Nanobody replacements against a Laceyella sterol carrier protein

The target is a sterol carrier protein from Laceyella: MELIRIFTSMAEKINQDPTGISHLNDVYQLEVTSGIYQVRFADGQAEWAEGNKWEPTCSLQIKDEDLLKLVTGKLGATTAVMMGKLKVKGSIEAALRLQKVLKHYAS

The starting binder is a 120-residue nanobody (VHH): DVQLVESGGGLVQAGGSLRLSCAASGFTLSRYWLYWGRQAPGKGREWVSGISSIEGITAYASSVKGRFTISRDNAKNTLYLQMNNLKPEDTALYYCAKIEFTPYWQRRYWGQGTQVTVSS

Computed backbone of the complex, before any changes:
């Protein structure tokens, strides 16, 4: 499960130094080829879950391979939306906040 | 009454330039994410270039990078595509589009398009 390993690793990295998410209260629902996942940033903590545990602030549809490119910085979120590779339901501002979190923790 | 009307297409020799315009009515262009697409005969639609409303970020397909420039004039409510060093492979119907983000899934709206034909 490559995506689960990435979610686990990223949550661990963020929780060791949560300065990049300390101001956030967002739930991202990720509807990908392999399933539905959620990522929550709240109370200075990052969590993830399979399924539909929390009420989403923003829902994103993207193929597994394109999500991997996003999290590794090989595809920009703005470009992905324009190209139709990333579909957004709800707040685009929340989706862009997620991109900033990914950039903050990419190195 | 939301409309996107493309203009500026035509016949041009390879190596030439054209500037496409997309006039928007019924909405404020700067509030939306916008892009140019194209469709060659017998092929699917290809995304060409886009510009976001947030941060003004531009992006280009690899086939046109360095040759095409997207821009917008908010006072004229118009999107532009400057196309330089045109190639026969650029022959297509060019259309502009907007992306609307909603509490539901995003929506896309397209104009009718303007034909660009590049002769060798």
């Amino acid at each position: 499960m490559e995506l689960i390993r990435i979610f686990t690793s990223m949550a661990e990295k963020i929780n060791q130094d949560p300065t990049g998410i300390s101001h956030l209260n967002d739930v991202y629902q990720l509807e990908v080829t392999s399933g539905i996942y959620q990522v929550r940033f709240a109370d200075g903590q990052a969590e993830w879950a399979e399924g539909n545990k929390w009420e989403p602030t923003c829902s994103l549809q993207i193929k597994d391979e394109d999500l991997l490119k996003l999290v590794t910085g090989k595809l920009g979120a703005t470009t992905a939306v324009m190209m139709g590779k990333l579909k957004v339901k709800g707040s685009i501002e929340a989706a862009l906040r997620l991109q900033k979190v990914l950039k903050h923790y990419a190195s | 009454d939301v409309q996107l009307v493309e203009s500026g297409g035509g016949l041009v020799q390879a190596g030439g330039s054209l500037r496409l315009s997309c006039a928007a009515s019924g909405f404020t262009l700067s509030r939306y994410w916008l892009y140019w697409g194209r469709q060659a005969p017998g092929k699917g639609r290809e995304w060409v270039s886009g510009i976001s409303s947030i941060e003004g970020i531009t992006a280009y397909a690899s086939s046109v990078k360095g040759r095409f420039t997207i821009s917008r004039d908010n006072a004229k409510n118009t999107l532009y595509l400057q196309m330089n060093n045109l190639k026969p492979e650029d022959t297509a119907l060019y259309y502009c589009a907007k992306i609307e983000f909603t509490p539901y899934w995003q929506r896309r709206y397209w104009g009718q398009g303007t034909q660009v034909t590049v002769s060798s």

Numbering runs sequentially along each chain rather than following an antibody scheme. The target site has a largely hydrophobic helical patch (T78, T79, V81, M82, M83, I92, L96) beside a strand surface (E31, S59, L60, Q61, K87, V88, K89) that leads into a loop at G90. Binder W33, W47 and F101 cover much of the helical patch, while CDR3 positions 102, 105 and 106 meet the loop and strands.

All structures and effects on binding here come from computational prediction, not from experiments. Each trial is compared with the baseline, the best design up to that point.

1. T102→W replaces a CDR3 threonine whose backbone hydrogen-bonds to that of target G90. The replacement is predicted to impair binding. No reliable pose emerges, so the idea that an indole is too bulky for this close backbone approach is only an inference.

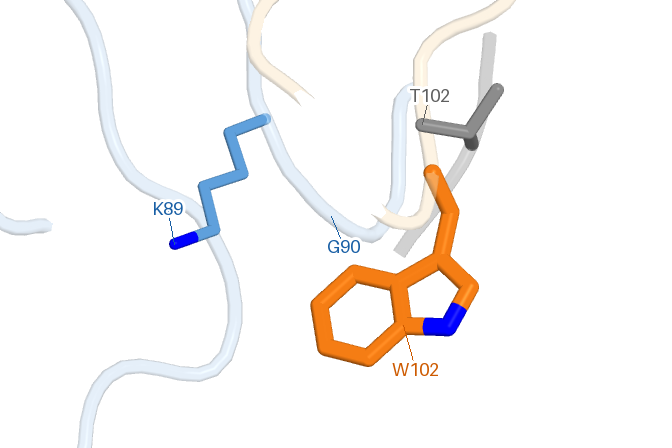
T102→W near target K89 and G90, with the old side chain gray, the new one orange and target residues blue. Throughout, dashed lines are the polar contacts of just the one model drawn; only those that persist from model to model count as bonds in the text.

2. G50→K puts a long, charged side chain on a CDR2 glycine that only grazes target M82. Predicted binding is impaired, and the nanobody cannot be placed with confidence. There may be little room for a side chain here.

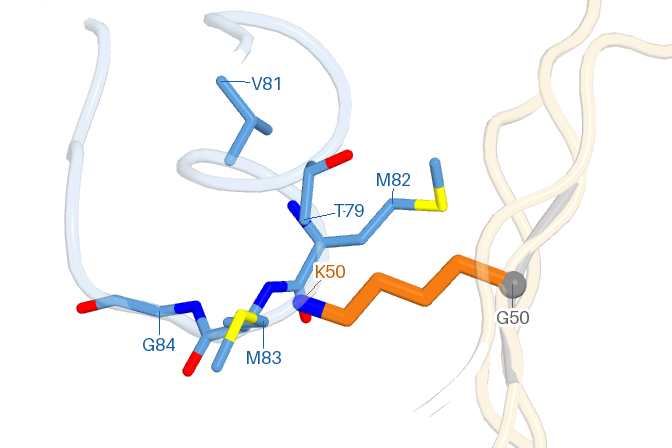
G50→K laid onto the earlier design's pose, with target T79, V81, M82, M83 and G84.

3. G50→S gives the same glycine, at the edge of target M82, a small polar side chain. This is predicted to impair binding severely, again without a dependable pose. Since serine fares worse than lysine, size alone cannot be the explanation, and glycine's backbone freedom may matter too.

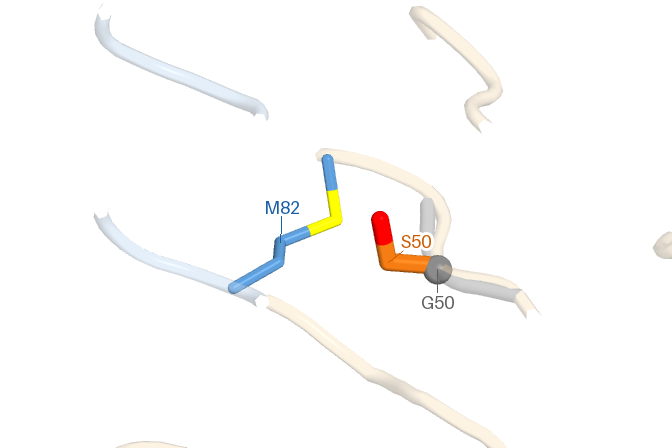
G50→S laid onto the earlier design's pose, with target M82.

4. W105→G removes a CDR3 indole that lies across target E31, S59, L60, Q61, K87, V88 and K89. The prediction is impaired binding. The bound arrangement becomes uncertain, plausibly because glycine leaves that broad strand surface uncovered.

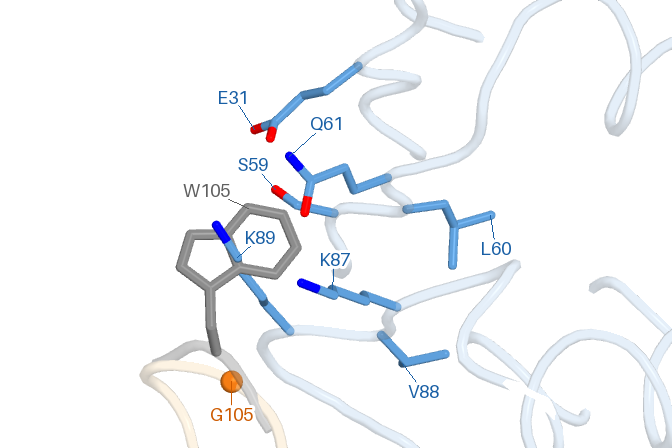
W105→G with target E31, S59, L60, Q61 and K87 to K89.

5. S52→T adds a methyl group to a CDR2 serine in faint contact with target T78 and M82. It is predicted to improve binding and joins the baseline. Threonine touches those residues just as lightly. Elsewhere, binder W33 loses contact with target L96, binder A59 with target T79, and binder W47 loses its hydrogen bond to the target M82 backbone. These contacts do not explain the gain, though a β-branched residue might steady CDR2.

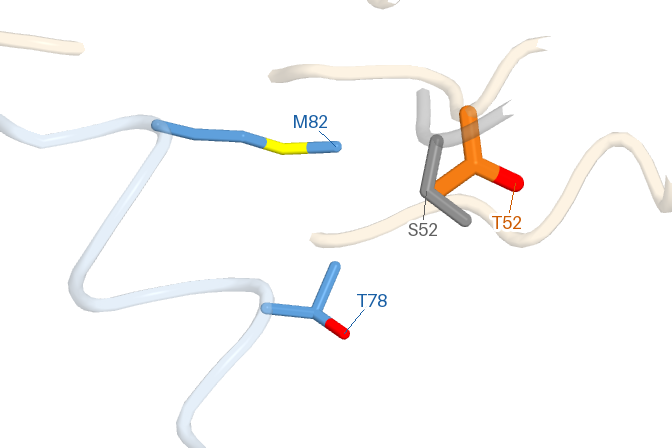
S52→T beside target T78 and M82.

6. W105→H exchanges the indole spanning the target strands for a smaller, more polar ring. Modelled binding is greatly impaired. There is no trustworthy pose to inspect, but histidine probably offers too little nonpolar area for this surface.

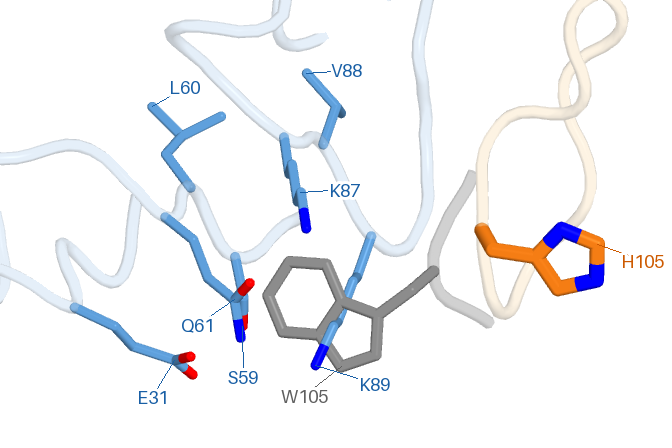
W105→H with target E31, S59, L60, Q61 and K87 to K89.

7. Q106→D changes a CDR3 glutamine that rests against target K87 and hydrogen-bonds to the target V88 backbone, including a backbone-to-backbone bond. This is predicted to improve binding greatly and is carried forward with T52. Aspartate keeps the same contacts, binder I99 gains packing against target V81, and binder R108 loses its bond to the target M82 backbone. A likely reason for the gain is that a short, negative side chain complements target K87 while preserving the backbone pairing, although no salt bridge is identified.

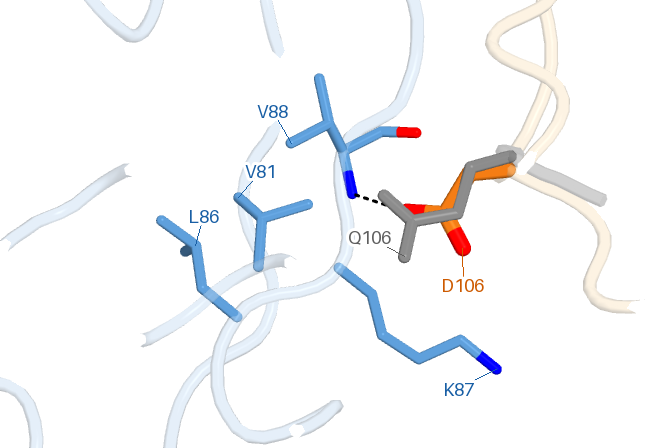
Q106→D among target V81, L86, K87 and V88.

8. P103→Y replaces a CDR3 proline that brushes target K89 and G90. Predicted binding is essentially unchanged, so the baseline keeps proline. Tyrosine makes the same marginal contacts, suggesting that its ring finds nothing useful to cover.

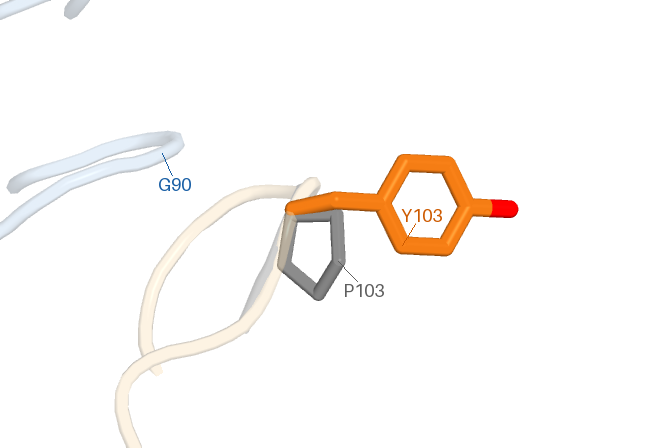
P103→Y near target G90.

9. R108→L replaces the CDR3 arginine that hydrogen-bonds to the backbone of target V81. It is predicted to impair binding sharply. Leucine makes no lasting target contact, and a regained bond from binder W47 to the target M82 backbone does not compensate. The position appears to need arginine's reach and hydrogen-bond donors.

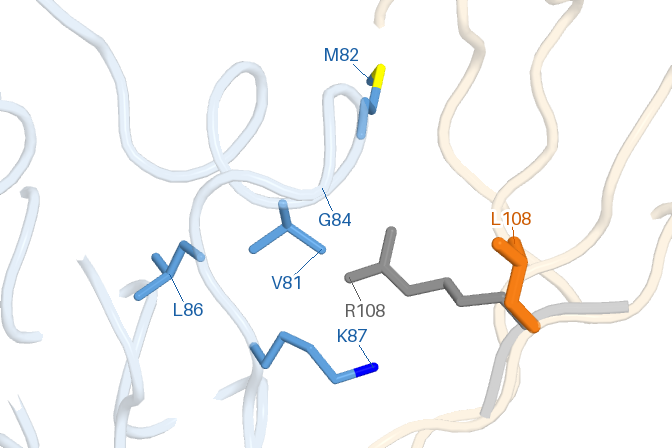
R108→L with target V81, M82, G84, L86 and K87.

10. G50→A adds just a methyl group to the glycine skimming target M82. Computed binding is heavily impaired. Alanine does pack against that methionine, so an added contact need not be a benefit. Taken with lysine and serine, this suggests that the position needs the space or backbone geometry that glycine allows.

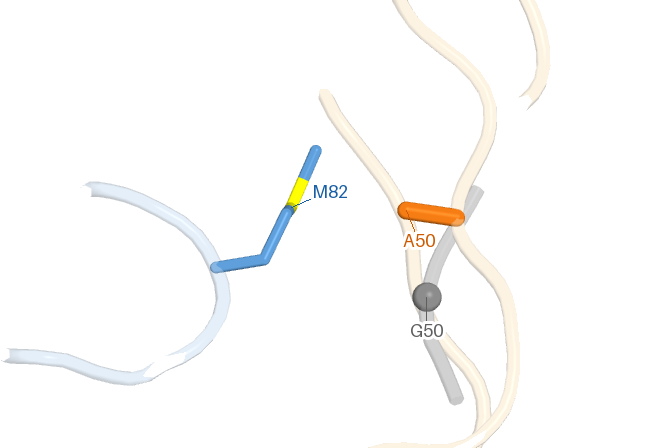
G50→A next to target M82.

11. F101→W enlarges a CDR3 ring nestled against target V81, V88 and I92. The replacement is expected to impair binding. Tryptophan touches the same residues, and binder R108 regains its bond to the target M82 backbone. The contacts give no clear cause, but phenylalanine may fit this hydrophobic spot with less strain.

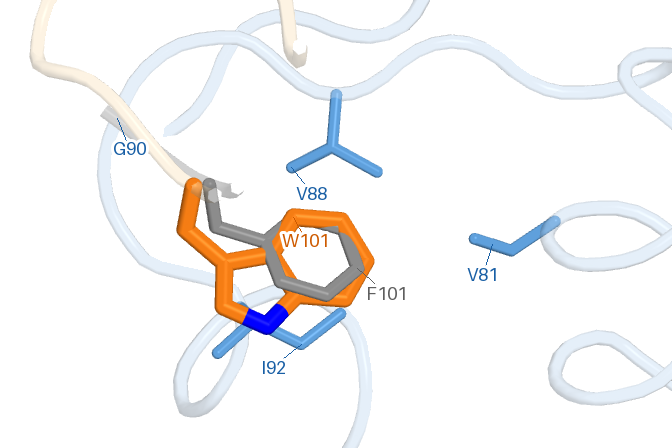
F101→W among target V81, V88, G90 and I92.

12. D106→Y puts a neutral aromatic in place of the aspartate that lies against target K87 and bonds to the target V88 backbone. A large impairment of binding is predicted, with no convincing pose. Losing the charge and crowding the backbone pairing could both contribute.

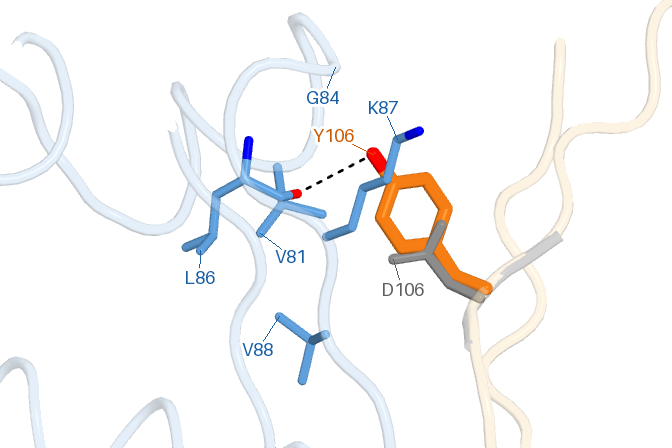
D106→Y with target V81, G84, L86, K87 and V88.

13. W105→F trades the indole on the target strands for a smaller, wholly nonpolar ring. This is predicted to impair binding substantially. Phenylalanine keeps target Q61, K87, V88 and K89 but no longer reaches E31, S59 or L60, while binder R108 regains its bond to the target M82 backbone. Aromatic character alone seems insufficient here.

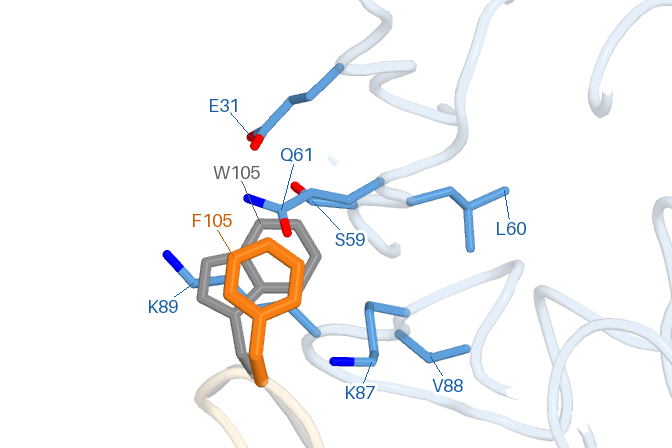
W105→F with target E31, S59, L60, Q61 and K87 to K89.

14. T102→W is tried on the baseline carrying T52 and D106, where threonine still pairs its backbone with target G90. Predicted binding is strongly impaired. Tryptophan leans on target G90 but loses the hydrogen bond, and binder I99 loses contact with target V81, although binder R108 recovers its bond to target M82. The bulk probably pushes the loop out of its pairing geometry.

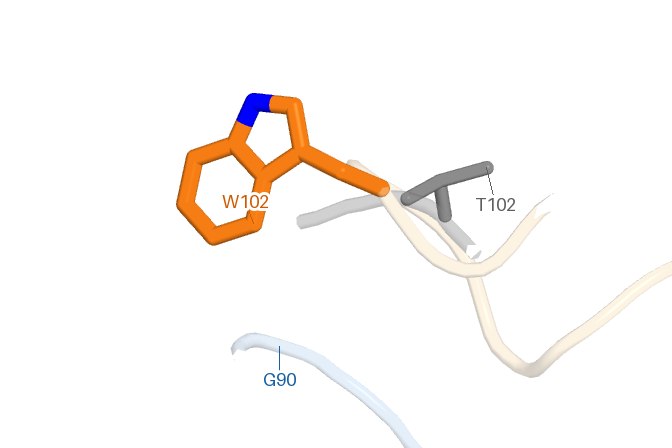
T102→W beside target G90.

15. R108→Y substitutes a ring with a hydroxyl for the arginine bonded to the target V81 backbone. It is predicted to impair binding severely, and the pose is unresolved. Tyrosine can donate a hydrogen bond, but like leucine it presumably cannot mimic a guanidinium group on a long, flexible arm.

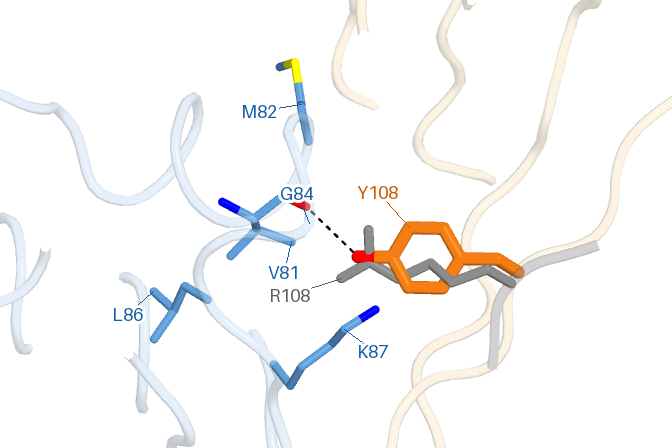
R108→Y with target V81, M82, G84, L86 and K87.

16. I57→T makes a CDR2 residue smaller and more polar where, in this baseline, it only grazes target M82. Computed binding stays about level, and isoleucine is retained. Threonine has the same glancing contact, as would suit a peripheral position.

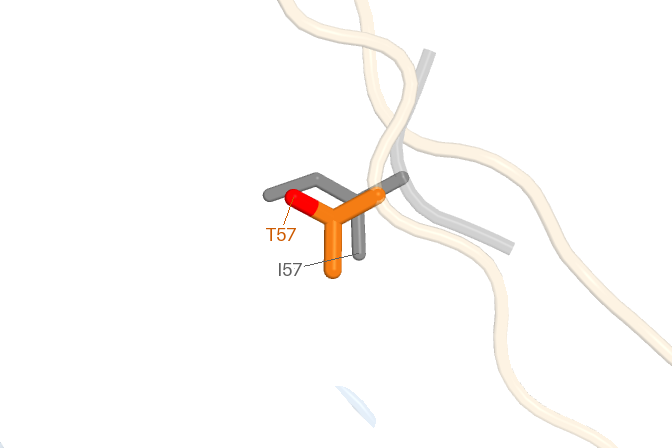
I57→T, with no target residue close enough to be drawn.

17. T102→G removes the side chain from the residue whose backbone pairs with target G90. The replacement is predicted to improve binding and enters the baseline. The backbone bond survives, and binder R108 regains its bond to the target M82 backbone. That bond also returns in several poorer variants, so it is unlikely to be the whole reason. Glycine may let the loop settle closely where tryptophan obstructs it.

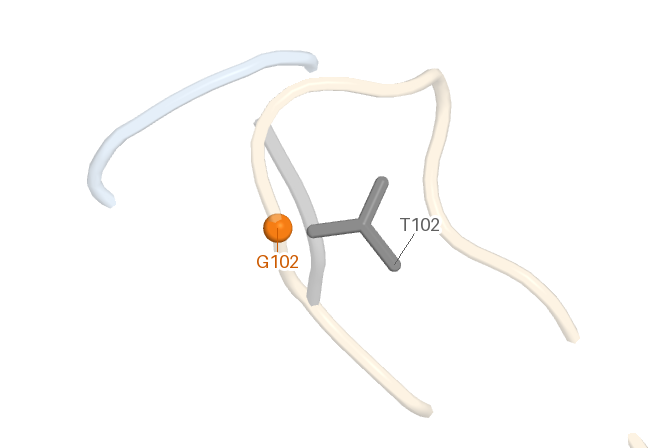
T102→G, with no target residue close enough to be drawn.

18. D106→W places an indole where aspartate meets target K87 and the V88 backbone. Modelled binding is impaired. Tryptophan keeps the backbone pairing with target V88 but leaves K87, packing against target V81, V88, I92 and A95 and bonding to the G90 backbone. Binder Y35, T52 and P103 gain contacts with target M82, T78 and G90 respectively, while binder F101 loses target V81 and V88, and binder W33 loses target L96. The indole seems to compete with binder F101 and, like tyrosine, gives up the negative charge.

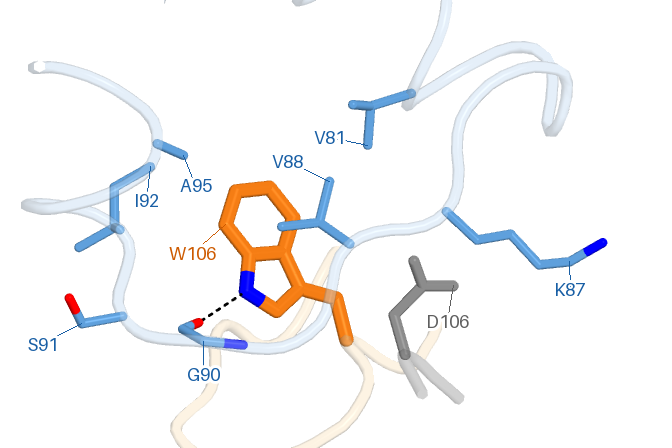
D106→W among target V81, K87, V88, G90, S91, I92 and A95.

19. W105→Y puts a phenol in place of the indole covering the target strands. This is predicted to impair binding. Tyrosine reaches all the same residues and adds a hydrogen bond to target E31, so the contacts alone do not account for the loss. The larger indole may simply cover them more snugly.

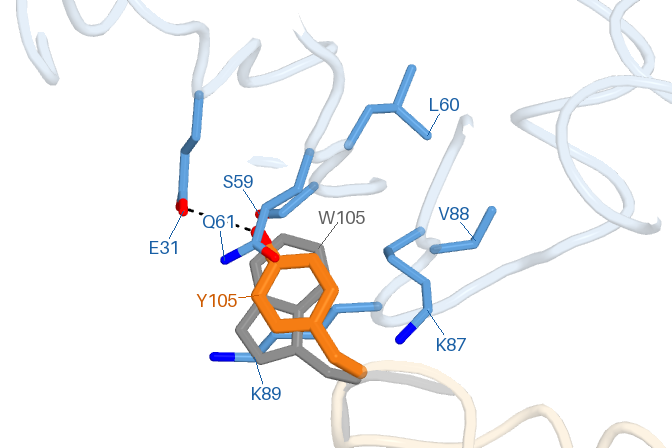
W105→Y with target E31, S59, L60, Q61 and K87 to K89.

The best design overall carries S52→T + T102→G + Q106→D. It has a confidently modelled interface and is predicted to bind far better than the start.

Its sequence is: DVQLVESGGGLVQAGGSLRLSCAASGFTLSRYWLYWGRQAPGKGREWVSGITSIEGITAYASSVKGRFTISRDNAKNTLYLQMNNLKPEDTALYYCAKIEFGPYWDRRYWGQGTQVTVSS

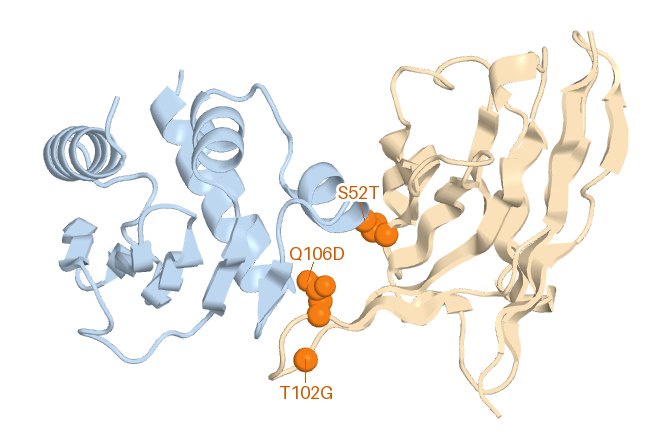
The final complex, with the target pale blue, the binder pale orange and side chains that differ from the start as orange spheres.

Against this target, the predictions favor aromatic packing on both parts of the site, joined by a CDR3 that hydrogen-bonds to the target backbone. On the helical side, binder W33 covers target T78, V81, M82, I92 and L96, and binder W47 covers target T79, M82 and M83, though neither tryptophan is varied here. Binder position 101 prefers phenylalanine to tryptophan against target V81, V88 and I92. On the strands, binder position 105 prefers tryptophan to glycine and to every smaller ring tried.

For the backbone contacts, the predictions favor glycine at binder position 102 opposite target G90, aspartate at 106 beside target K87 and V88, and arginine at 108 reaching target V81 and M82. That arginine is preferred to leucine and tyrosine even though it ends up near the like charge of target K87. In CDR2, glycine at 50 and threonine at 52 are favored despite little direct contact, while binder positions 57 and 103 each tolerate the one alternative tried.

The predictions argue against adding a side chain at binder position 50, putting bulky aromatics at 102 or 106, shrinking W105 or giving up R108. They also caution against judging a replacement by its new contacts, since binder A50, W106 and Y105 each add some and are all predicted to impair binding.